The target is a DUF6483 family protein from Clostridiaceae: MLTDDFIIEQSMMIIRFLKTALISPGGGFIEEVEDIPFQSPQLEIKKELESLMKQKEYCQAEDLLYEQLEQEESDDNLCLGLWFYNRLLGEDEKTMEEHNFGKDEILAGLKELESKKIDF

The starting binder is a 124-residue nanobody: QVQLQESGGGLVQAGESLRLSCAASGGTSSIRAMGWFRQAPGKEREFVASIKRFTKYTYAMDFVKGRFTISRDNSKNTLYLQMNSLKPEDTAVYYCAAALFSGSPIDEESYDYWGQGTQVTVSS

A model of the two together, with the target as the first chain:
């Protein structure tokens, strides 16, 4: 069983890795995950993810994100995934649990994104 | 339109292992989660374990934790349930299920497609 501190610590490690490994939309480094300068079509997807998260539809939002990644594993779409899970770390854990999204699912999702960037 | 077919059930002695398979066919690209349920004689069907398609996140009930492992082979559209250290109380018909929405893993009403079931009998 994973503790909340361990989940947060591991999640932040993966977020830092992805910040370094991914090219920001328009080129260059990602400075602040919250401020990634998305362009279309990722900008429109981001707005849809935000709307779903406001409605507490966390699982539907995650599915939408991965549907984009299934179509194309671009850095732009991986940046969208990075942004999404970073945002979920700030969400109320009790609210997410009540809507069938556990905090350890953030870590599982980040590990899946990381796997798409690691070359072994 | 999705069709699910379980296999791998049978009679085993307590302490032995068994691996169930569930082959999915049809519109499988729409599946967002798959899971296993079981129904013992005279009891209601109960959730056993599930796996999300995209993140591979798994959830399993406490009564099977550590003994059963759920996994999925996306290339073959096949779901597995590896059952170790089987006990007589694991005797049940095991059902494979698939969901178009991944949000309610333990709620059987959230699963859109069901297999016919495979019998697992564990003798003491």
């Amino acid at each position: 069983m994973l503790t909340d501190d361990f989940i947060i610590e591991q999640s932040m490690m993966i977020i830092r890795f992805l910040k370094t490994a991914l090219i920001s939309p328009g080129g260059g480094f990602i400075e602040e995950v919250e401020d990634i300068p998305f362009q279309s079509p990722q900008l429109e997807i981001k707005k849809e993810l935000e709307s779903l998260m406001k409605q507490k539809e966390y699982c539907q939002a995650e599915d939408l994100l991965y549907e984009q990644l299934e179509q194309e594993e671009s850095d732009d779409n991986l940046c969208l995934g990075l942004w999404f899970y970073n945002r979920l770390l700030g969400e109320d854990e009790k609210t997410m649990e009540e809507h069938n999204f556990g905090k350890d699912e953030i870590l599982a999702g980040l590990k899946e994104l990381e796997s798409k960037k690691i070359d072994f | 339109q999705v069709q699910l077919q379980e296999s791998g059930g049978g009679l085993v002695q307590a302490g032995e292992s068994l691996r169930l398979s569930c082959a999915a066919s049809g519109g499988t690209s729409s599946i967002r989660a798959m899971g296993w349920f079981r129904q013992a004689p005279g009891k209601e069907r109960e959730f056993v374990a599930s796996i999300k398609r995209f993140t591979k996140y798994t959830y399993a009930m406490d009564f099977v934790k550590g003994r059963f492992t759920i996994s999925r082979d996306n290339s073959k559209n096949t779901l597995y349930l590896q059952m170790n250290s089987l006990k007589p109380e694991d005797t049940a018909v095991y059902y494979c299920a698939a969901a178009l929405f991944s949000g309610s893993p333990i709620d059987e009403e959230s699963y859109d497609y069901w297999g016919q079931g495979t019998q697992v009998t564990v003798s003491s």

The site is mostly helical and strongly acidic, with target Glu62, Asp63, Glu67 and Glu70 around Tyr66, and a second stretch carrying Asp104, Glu105 and Glu112. Numbering is sequential along each chain, with no antibody scheme applied.

The binder meets this surface mainly through CDR2. Its Lys52 forms salt bridges with target Glu62 and Glu105, its Arg53 with Glu70, and its Lys56 with Glu112. Binder Phe54, Thr55 and Tyr57 supply packing, while Arg32 in CDR1 pairs with target Glu67 and Ser102 in CDR3 hydrogen-bonds to target Asp63. All structures and shifts in binding here are computed, and none has been checked by experiment.

Trial 1 is Ser102→Lys in CDR3, and with it the modelled complex seems more loosely bound. The serine hydrogen-bonds to target Asp63, whereas the lysine only grazes that residue. A positive charge beside an aspartate sounds attractive, but the long side chain apparently cannot put its amine where the short hydroxyl sits. The starting sequence remains the working design.

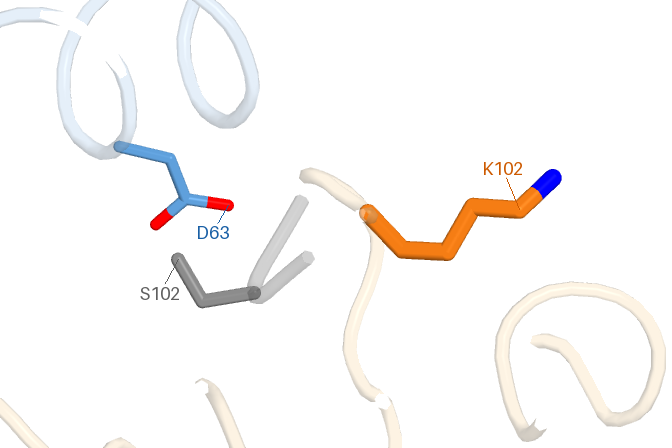
Ser102→Lys near target Asp63, with the old binder overlaid on the new pose; the old side chain is gray, the new one orange and the target blue. Dashes in these pictures mark polar contacts in a single prediction; only those that persist from model to model count as bonds in the text.

Trial 2 combines Lys52→Arg and Phe54→Lys in CDR2. In silico, affinity declines sharply relative to the working design. Lys52 normally bridges target Glu62 and Glu105, and Phe54 rests against target Asp63 and Tyr66. The variant has no reliable pose, so its contacts are unknown. Losing the ring or enlarging the cation could each be costly, and neither change is kept.

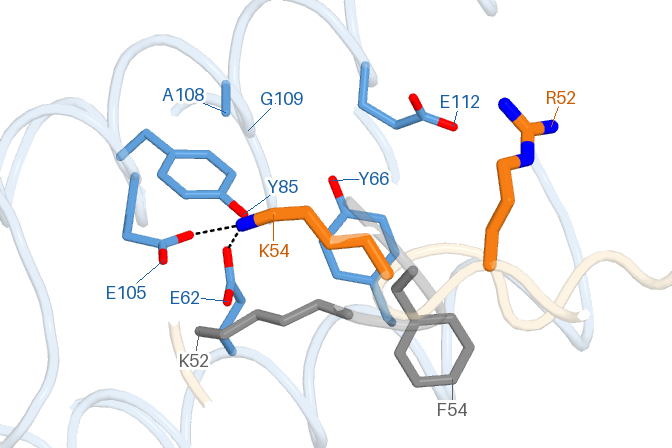
Phe54→Lys and Lys52→Arg, with target residues including Glu62, Tyr66 and Glu105.

Trial 3 pairs Phe54→Tyr in CDR2 with Ser110→Gly in CDR3. On this prediction, the pair would make binding stronger. Tyrosine preserves the ring's packing against target Asp63 and Tyr66, extends it to Glu67, and adds a hydrogen bond to Glu70. Binder position 110 has no lasting contact with the target before or after. That makes the new hydroxyl the likelier explanation, although it is not tested alone. Both changes enter the working design.

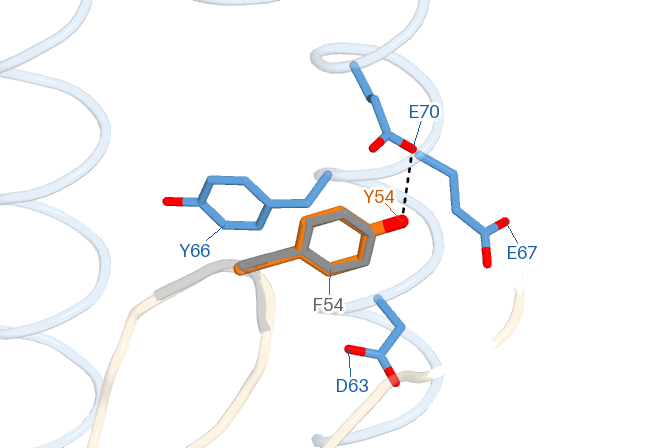
Phe54→Tyr among target Asp63, Tyr66, Glu67 and Glu70.

Trial 4, Ser102→Phe, is likely to be very detrimental to binding compared with the updated working design. The phenyl ring finds some packing against target Cys59 but gives up the hydrogen bond to Asp63. A bulky hydrophobic contact seems a poor trade for a small polar group that partners a carboxylate.

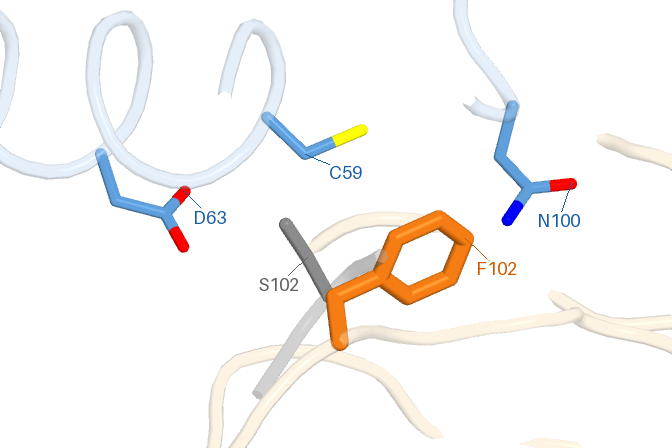
Ser102→Phe beside target Cys59, Asp63 and Asn100.

Trial 5, Ser102→Asp in the binder, is expected to lower affinity. Aspartate is closer to serine in size, but it replaces a hydrogen-bond donor with a negative charge near target Glu62 and Asp63, which probably repel it. Together with the lysine and phenylalanine results, this suggests that the position needs a donor that is also small. Serine stays.

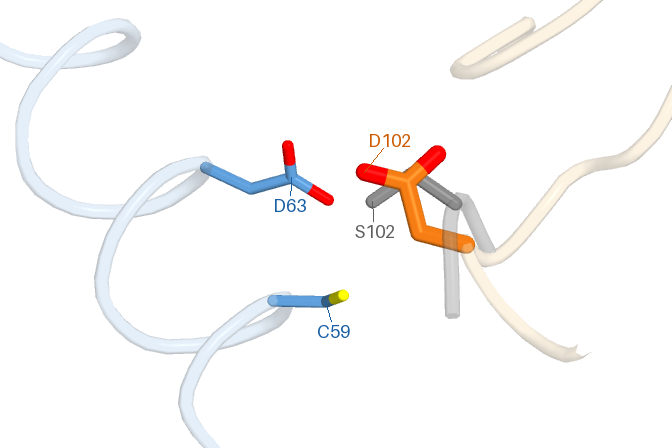
Ser102→Asp with target Cys59 and Asp63.

Trial 6 makes the change Tyr54→Ile, and as a result predicted affinity decreases. Isoleucine packs against target Tyr66, Glu70 and Glu112, but lacks the tyrosine's contacts with Asp63 and Glu67 and its hydrogen bond to Glu70. Nearby, binder Arg32 gains a salt bridge to target Glu70 but loses packing on Glu67, and binder Thr55 comes away from target Glu62. A branched aliphatic group evidently substitutes poorly for the flat ring, so tyrosine is retained.

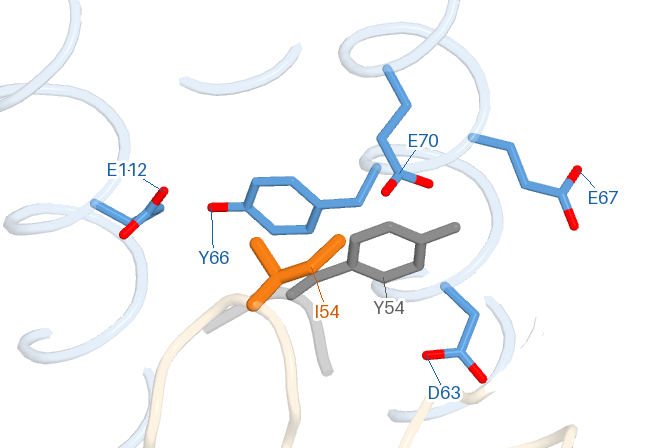
Tyr54→Ile among target Asp63, Tyr66, Glu67, Glu70 and Glu112.

Trial 7 introduces Thr55→His in CDR2 and Gly103→Trp in CDR3. With these, the modelled complex seems far more loosely bound. In the working design, Thr55 nestles against target Glu62, Tyr66 and Gly109, and the backbone of Gly103 hydrogen-bonds to target Asn100. No dependable binding geometry emerges for the variant. Crowding is plausible, since two small residues become large rings, but either could be responsible. Both are dropped.

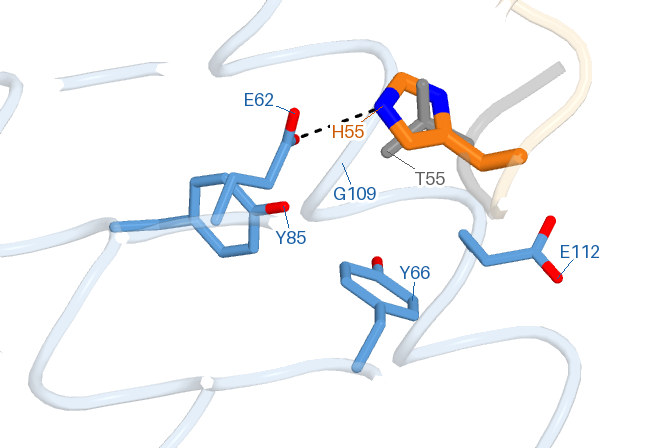
Thr55→His with target Glu62, Tyr66, Tyr85, Gly109 and Glu112.

Trial 8 couples Thr55→Leu with Phe101→Gly in the binder's CDR3. Computed affinity falls far below that of the working design, and the variant's placement is too uncertain to read contacts from. Binder Phe101 only brushes target Gln60, so little direct contact is at stake there, though glycine could loosen the loop. Leucine may also be too large for the threonine's spot.

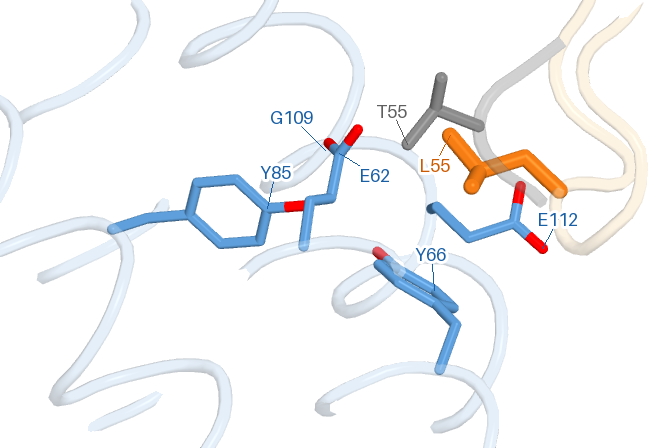
Thr55→Leu with target residues including Glu62, Tyr66 and Gly109.

Trial 9 is Thr55→Arg alone, which on this prediction would make binding much weaker. Again there is no trustworthy pose, but this time the loss belongs to position 55. Threonine lies against target Gly109, which implies a close approach to the helix backbone. There is probably too little room for arginine, however well its charge suits the surrounding glutamates. Threonine stays.

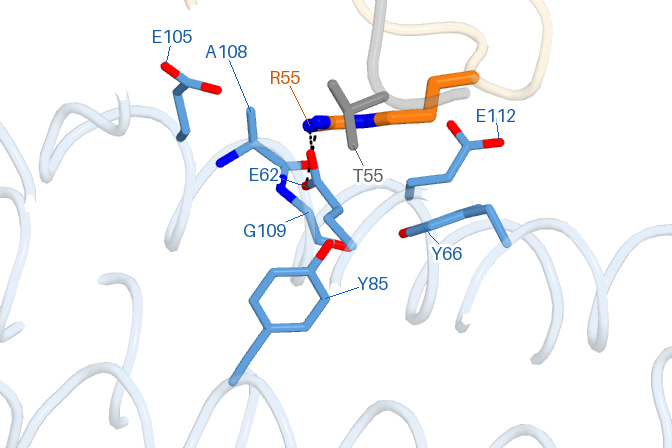
Thr55→Arg with target residues including Glu62, Tyr66, Glu105, Gly109 and Glu112.

Trial 10, Arg32→Asn in CDR1 with Tyr57→His in CDR2, is likely detrimental to binding relative to the working design. Asparagine still touches target Asp63 but loses the arginine's packing and salt bridge with Glu67. Histidine holds on to target Glu105, without the tyrosine's hydrogen bond to Asp104 or its packing on Asp104 and Ala108. Both shorter side chains surrender contacts, so both may contribute, and neither is kept.

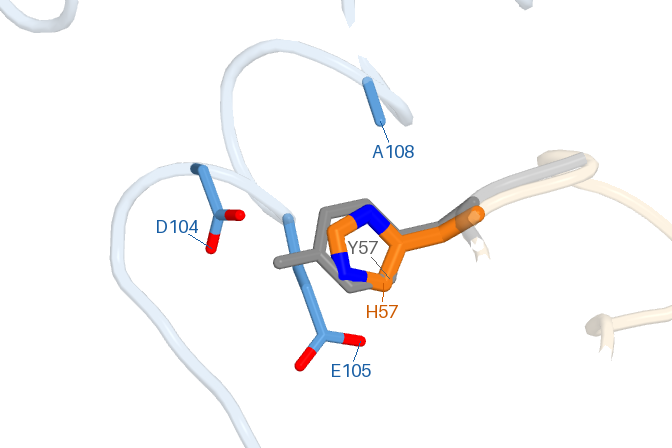
Tyr57→His beside target Asp104, Glu105 and Ala108.

Trial 11 puts Tyr57→Leu and Gly103→Lys in the binder, and is expected to lower affinity greatly. Leucine packs on target Glu105 and Ala108 but no longer engages Asp104. Lys103 retains the backbone hydrogen bond to target Asn100. The visible loss is therefore at position 57, although replacing a glycine may strain CDR3 in ways that contacts do not reveal. The working design is unchanged.

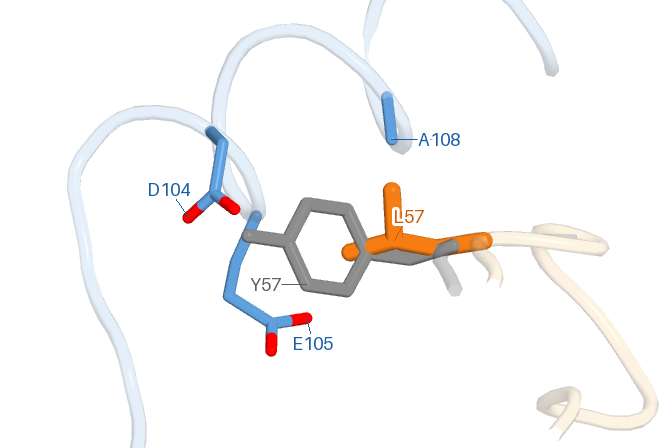
Tyr57→Leu beside target Asp104, Glu105 and Ala108.

Trial 12 makes two CDR3 changes, Gly103→Phe and Pro105→Asp, and predicted affinity decreases steeply as a result. The backbone bond from position 103 to target Asn100 survives, but the proline's packing on that residue disappears. The effects reach CDR2, where binder Tyr54 and Tyr59 lose their hydrogen bonds to target Glu70 and Glu105, respectively. Glycine and proline both shape loops, so replacing them may shift how the whole binder sits. The pair is discarded.

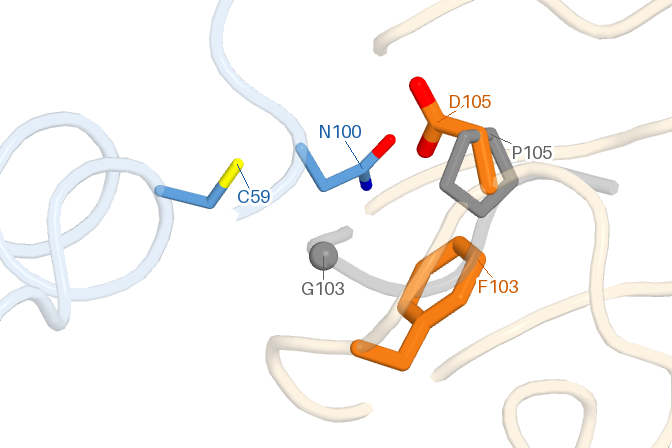
Gly103→Phe and Pro105→Asp near target Cys59 and Asn100.

Trial 13 is Tyr54→Asn, with which the modelled complex seems much more loosely bound and has no well-defined pose. Asparagine can form hydrogen bonds, but it is presumably too short to cover target Asp63, Tyr66 and Glu67 while reaching Glu70. Set beside phenylalanine and isoleucine, it suggests that this position does best with both ring and hydroxyl, so tyrosine remains.

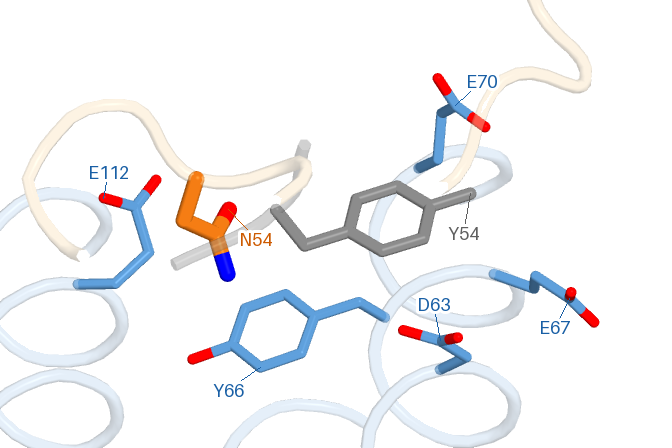
Tyr54→Asn, overlaid on the earlier design's pose, with target Asp63, Tyr66, Glu67, Glu70 and Glu112.

Trial 14 joins Arg32→Gly with Thr55→Ile. In silico, affinity declines heavily against the working design. Glycine gives up the arginine's hold on target Asp63 and Glu67. Isoleucine still meets target Tyr66, but lies against Glu105 and Glu112 instead of Glu62 and Gly109. Binder Tyr54 also loses its hydrogen bond to target Glu70, and binder Lys56 its salt bridge to Glu112. Extra bulk at 55 may displace its neighbours, though that cannot be separated from the loss of the arginine.

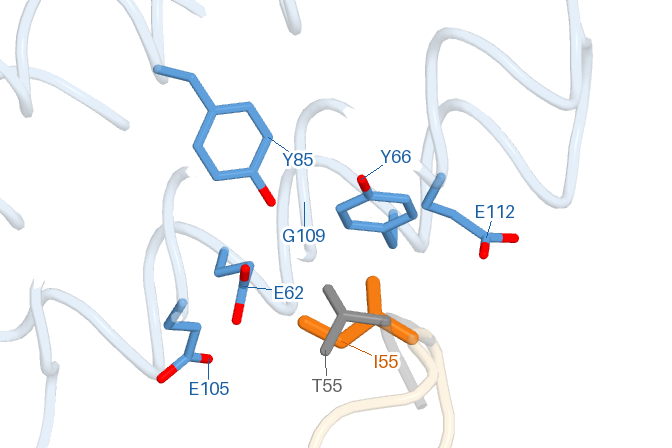
Thr55→Ile with target residues including Glu62, Tyr66, Glu105 and Glu112.

Trial 15, Tyr59→Phe in CDR2 plus Gly103→Lys, is likely unfavorable for binding. Tyr59 hydrogen-bonds to target Glu105 and the backbone of Asn100, whereas phenylalanine, lacking the hydroxyl, just skims Glu105. Position 103 this time loses its backbone bond to target Asn100 as well. Losing these polar links could explain the result, with the share of each change unresolved. Neither carries forward.

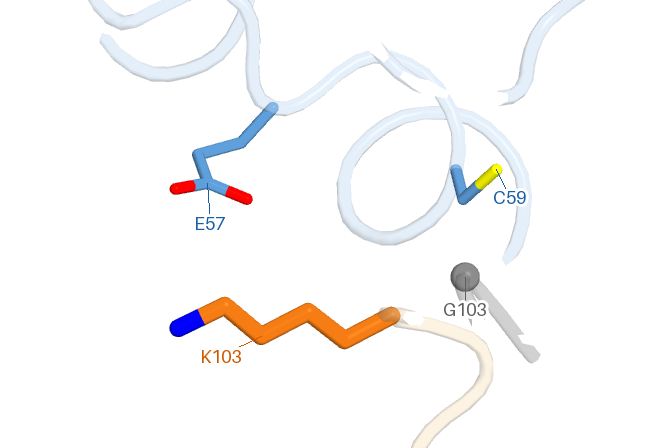
Gly103→Lys near target Glu57 and Cys59.

Trial 16 places Arg53→Leu and Tyr57→Arg in CDR2, and is expected to reduce affinity. Arg57 keeps the packing on target Asp104, Glu105 and Ala108 and forms salt bridges with both acids. Leu53, however, loses the bridge to target Glu70 and finds no stable contact in its place. The new ion pairs apparently fail to repay what is lost, so the pair is dropped. How Arg57 would fare alone remains open.

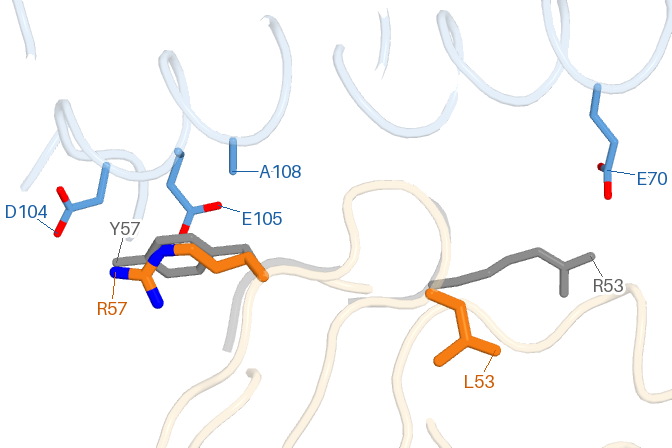
Tyr57→Arg and Arg53→Leu with target Glu70, Asp104, Glu105 and Ala108.

Trial 17 makes the change Phe101→Ser in the binder's CDR3, and as a result predicted affinity increases. The phenylalanine has only a glancing contact with target Gln60, and the serine touches Gln60 and Asp63 just as lightly. Next door, binder Ser102 gains a backbone hydrogen bond to target Asp63, so the smaller residue may let the loop settle. That bond also appears in the unsuccessful trials 6 and 10, however, so it is no guarantee of a gain. Ser101 is kept.

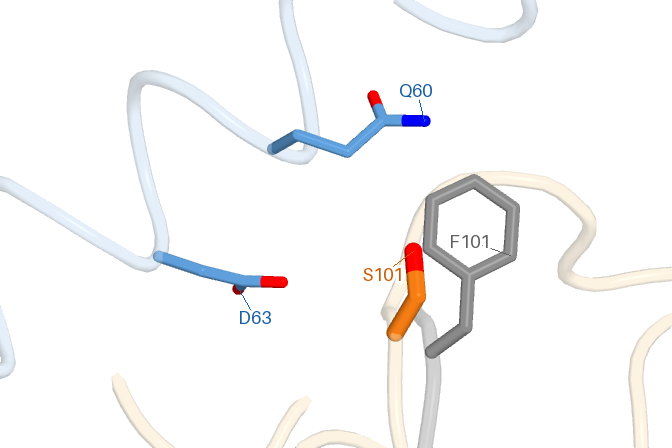
Phe101→Ser near target Gln60 and Asp63.

The best design overall carries Phe54→Tyr, Phe101→Ser and Ser110→Gly. It is predicted to bind far better than the start, with a confidently modelled interface.

Its sequence is: QVQLQESGGGLVQAGESLRLSCAASGGTSSIRAMGWFRQAPGKEREFVASIKRYTKYTYAMDFVKGRFTISRDNSKNTLYLQMNSLKPEDTAVYYCAAALSSGSPIDEEGYDYWGQGTQVTVSS

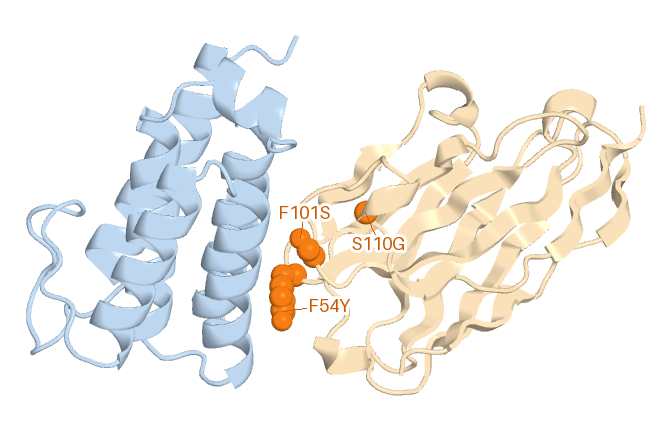
The final complex, with the target pale blue, the binder pale orange and the side chains that differ from the start as orange spheres.

For this target, the predictions favor positive charges placed where they can reach particular acids: binder Arg32 at target Glu67, Lys52 at Glu62 and Glu105, Arg53 at Glu70, and Lys56 at Glu112. They also favor tyrosines whose hydroxyls find partners. The case is clearest for binder Tyr54, which packs along the helix and bonds to target Glu70. Binder Tyr57 and Tyr59 serve target Asp104 and Glu105, though support for them and for the charges comes only from contacts and combined changes.

Elsewhere the binder does best with small residues: threonine at 55, serine at 102 to donate a hydrogen bond to target Asp63, and serine over phenylalanine at 101. Binder Gly103 and Pro105 look worth preserving against target Asn100. The predictions argue against bulk at 55, 102 or 103, a non-aromatic residue at 54, and a negative charge at 102. Even on a surface this acidic, they give no support to adding lysine or arginine where a small side chain already fits.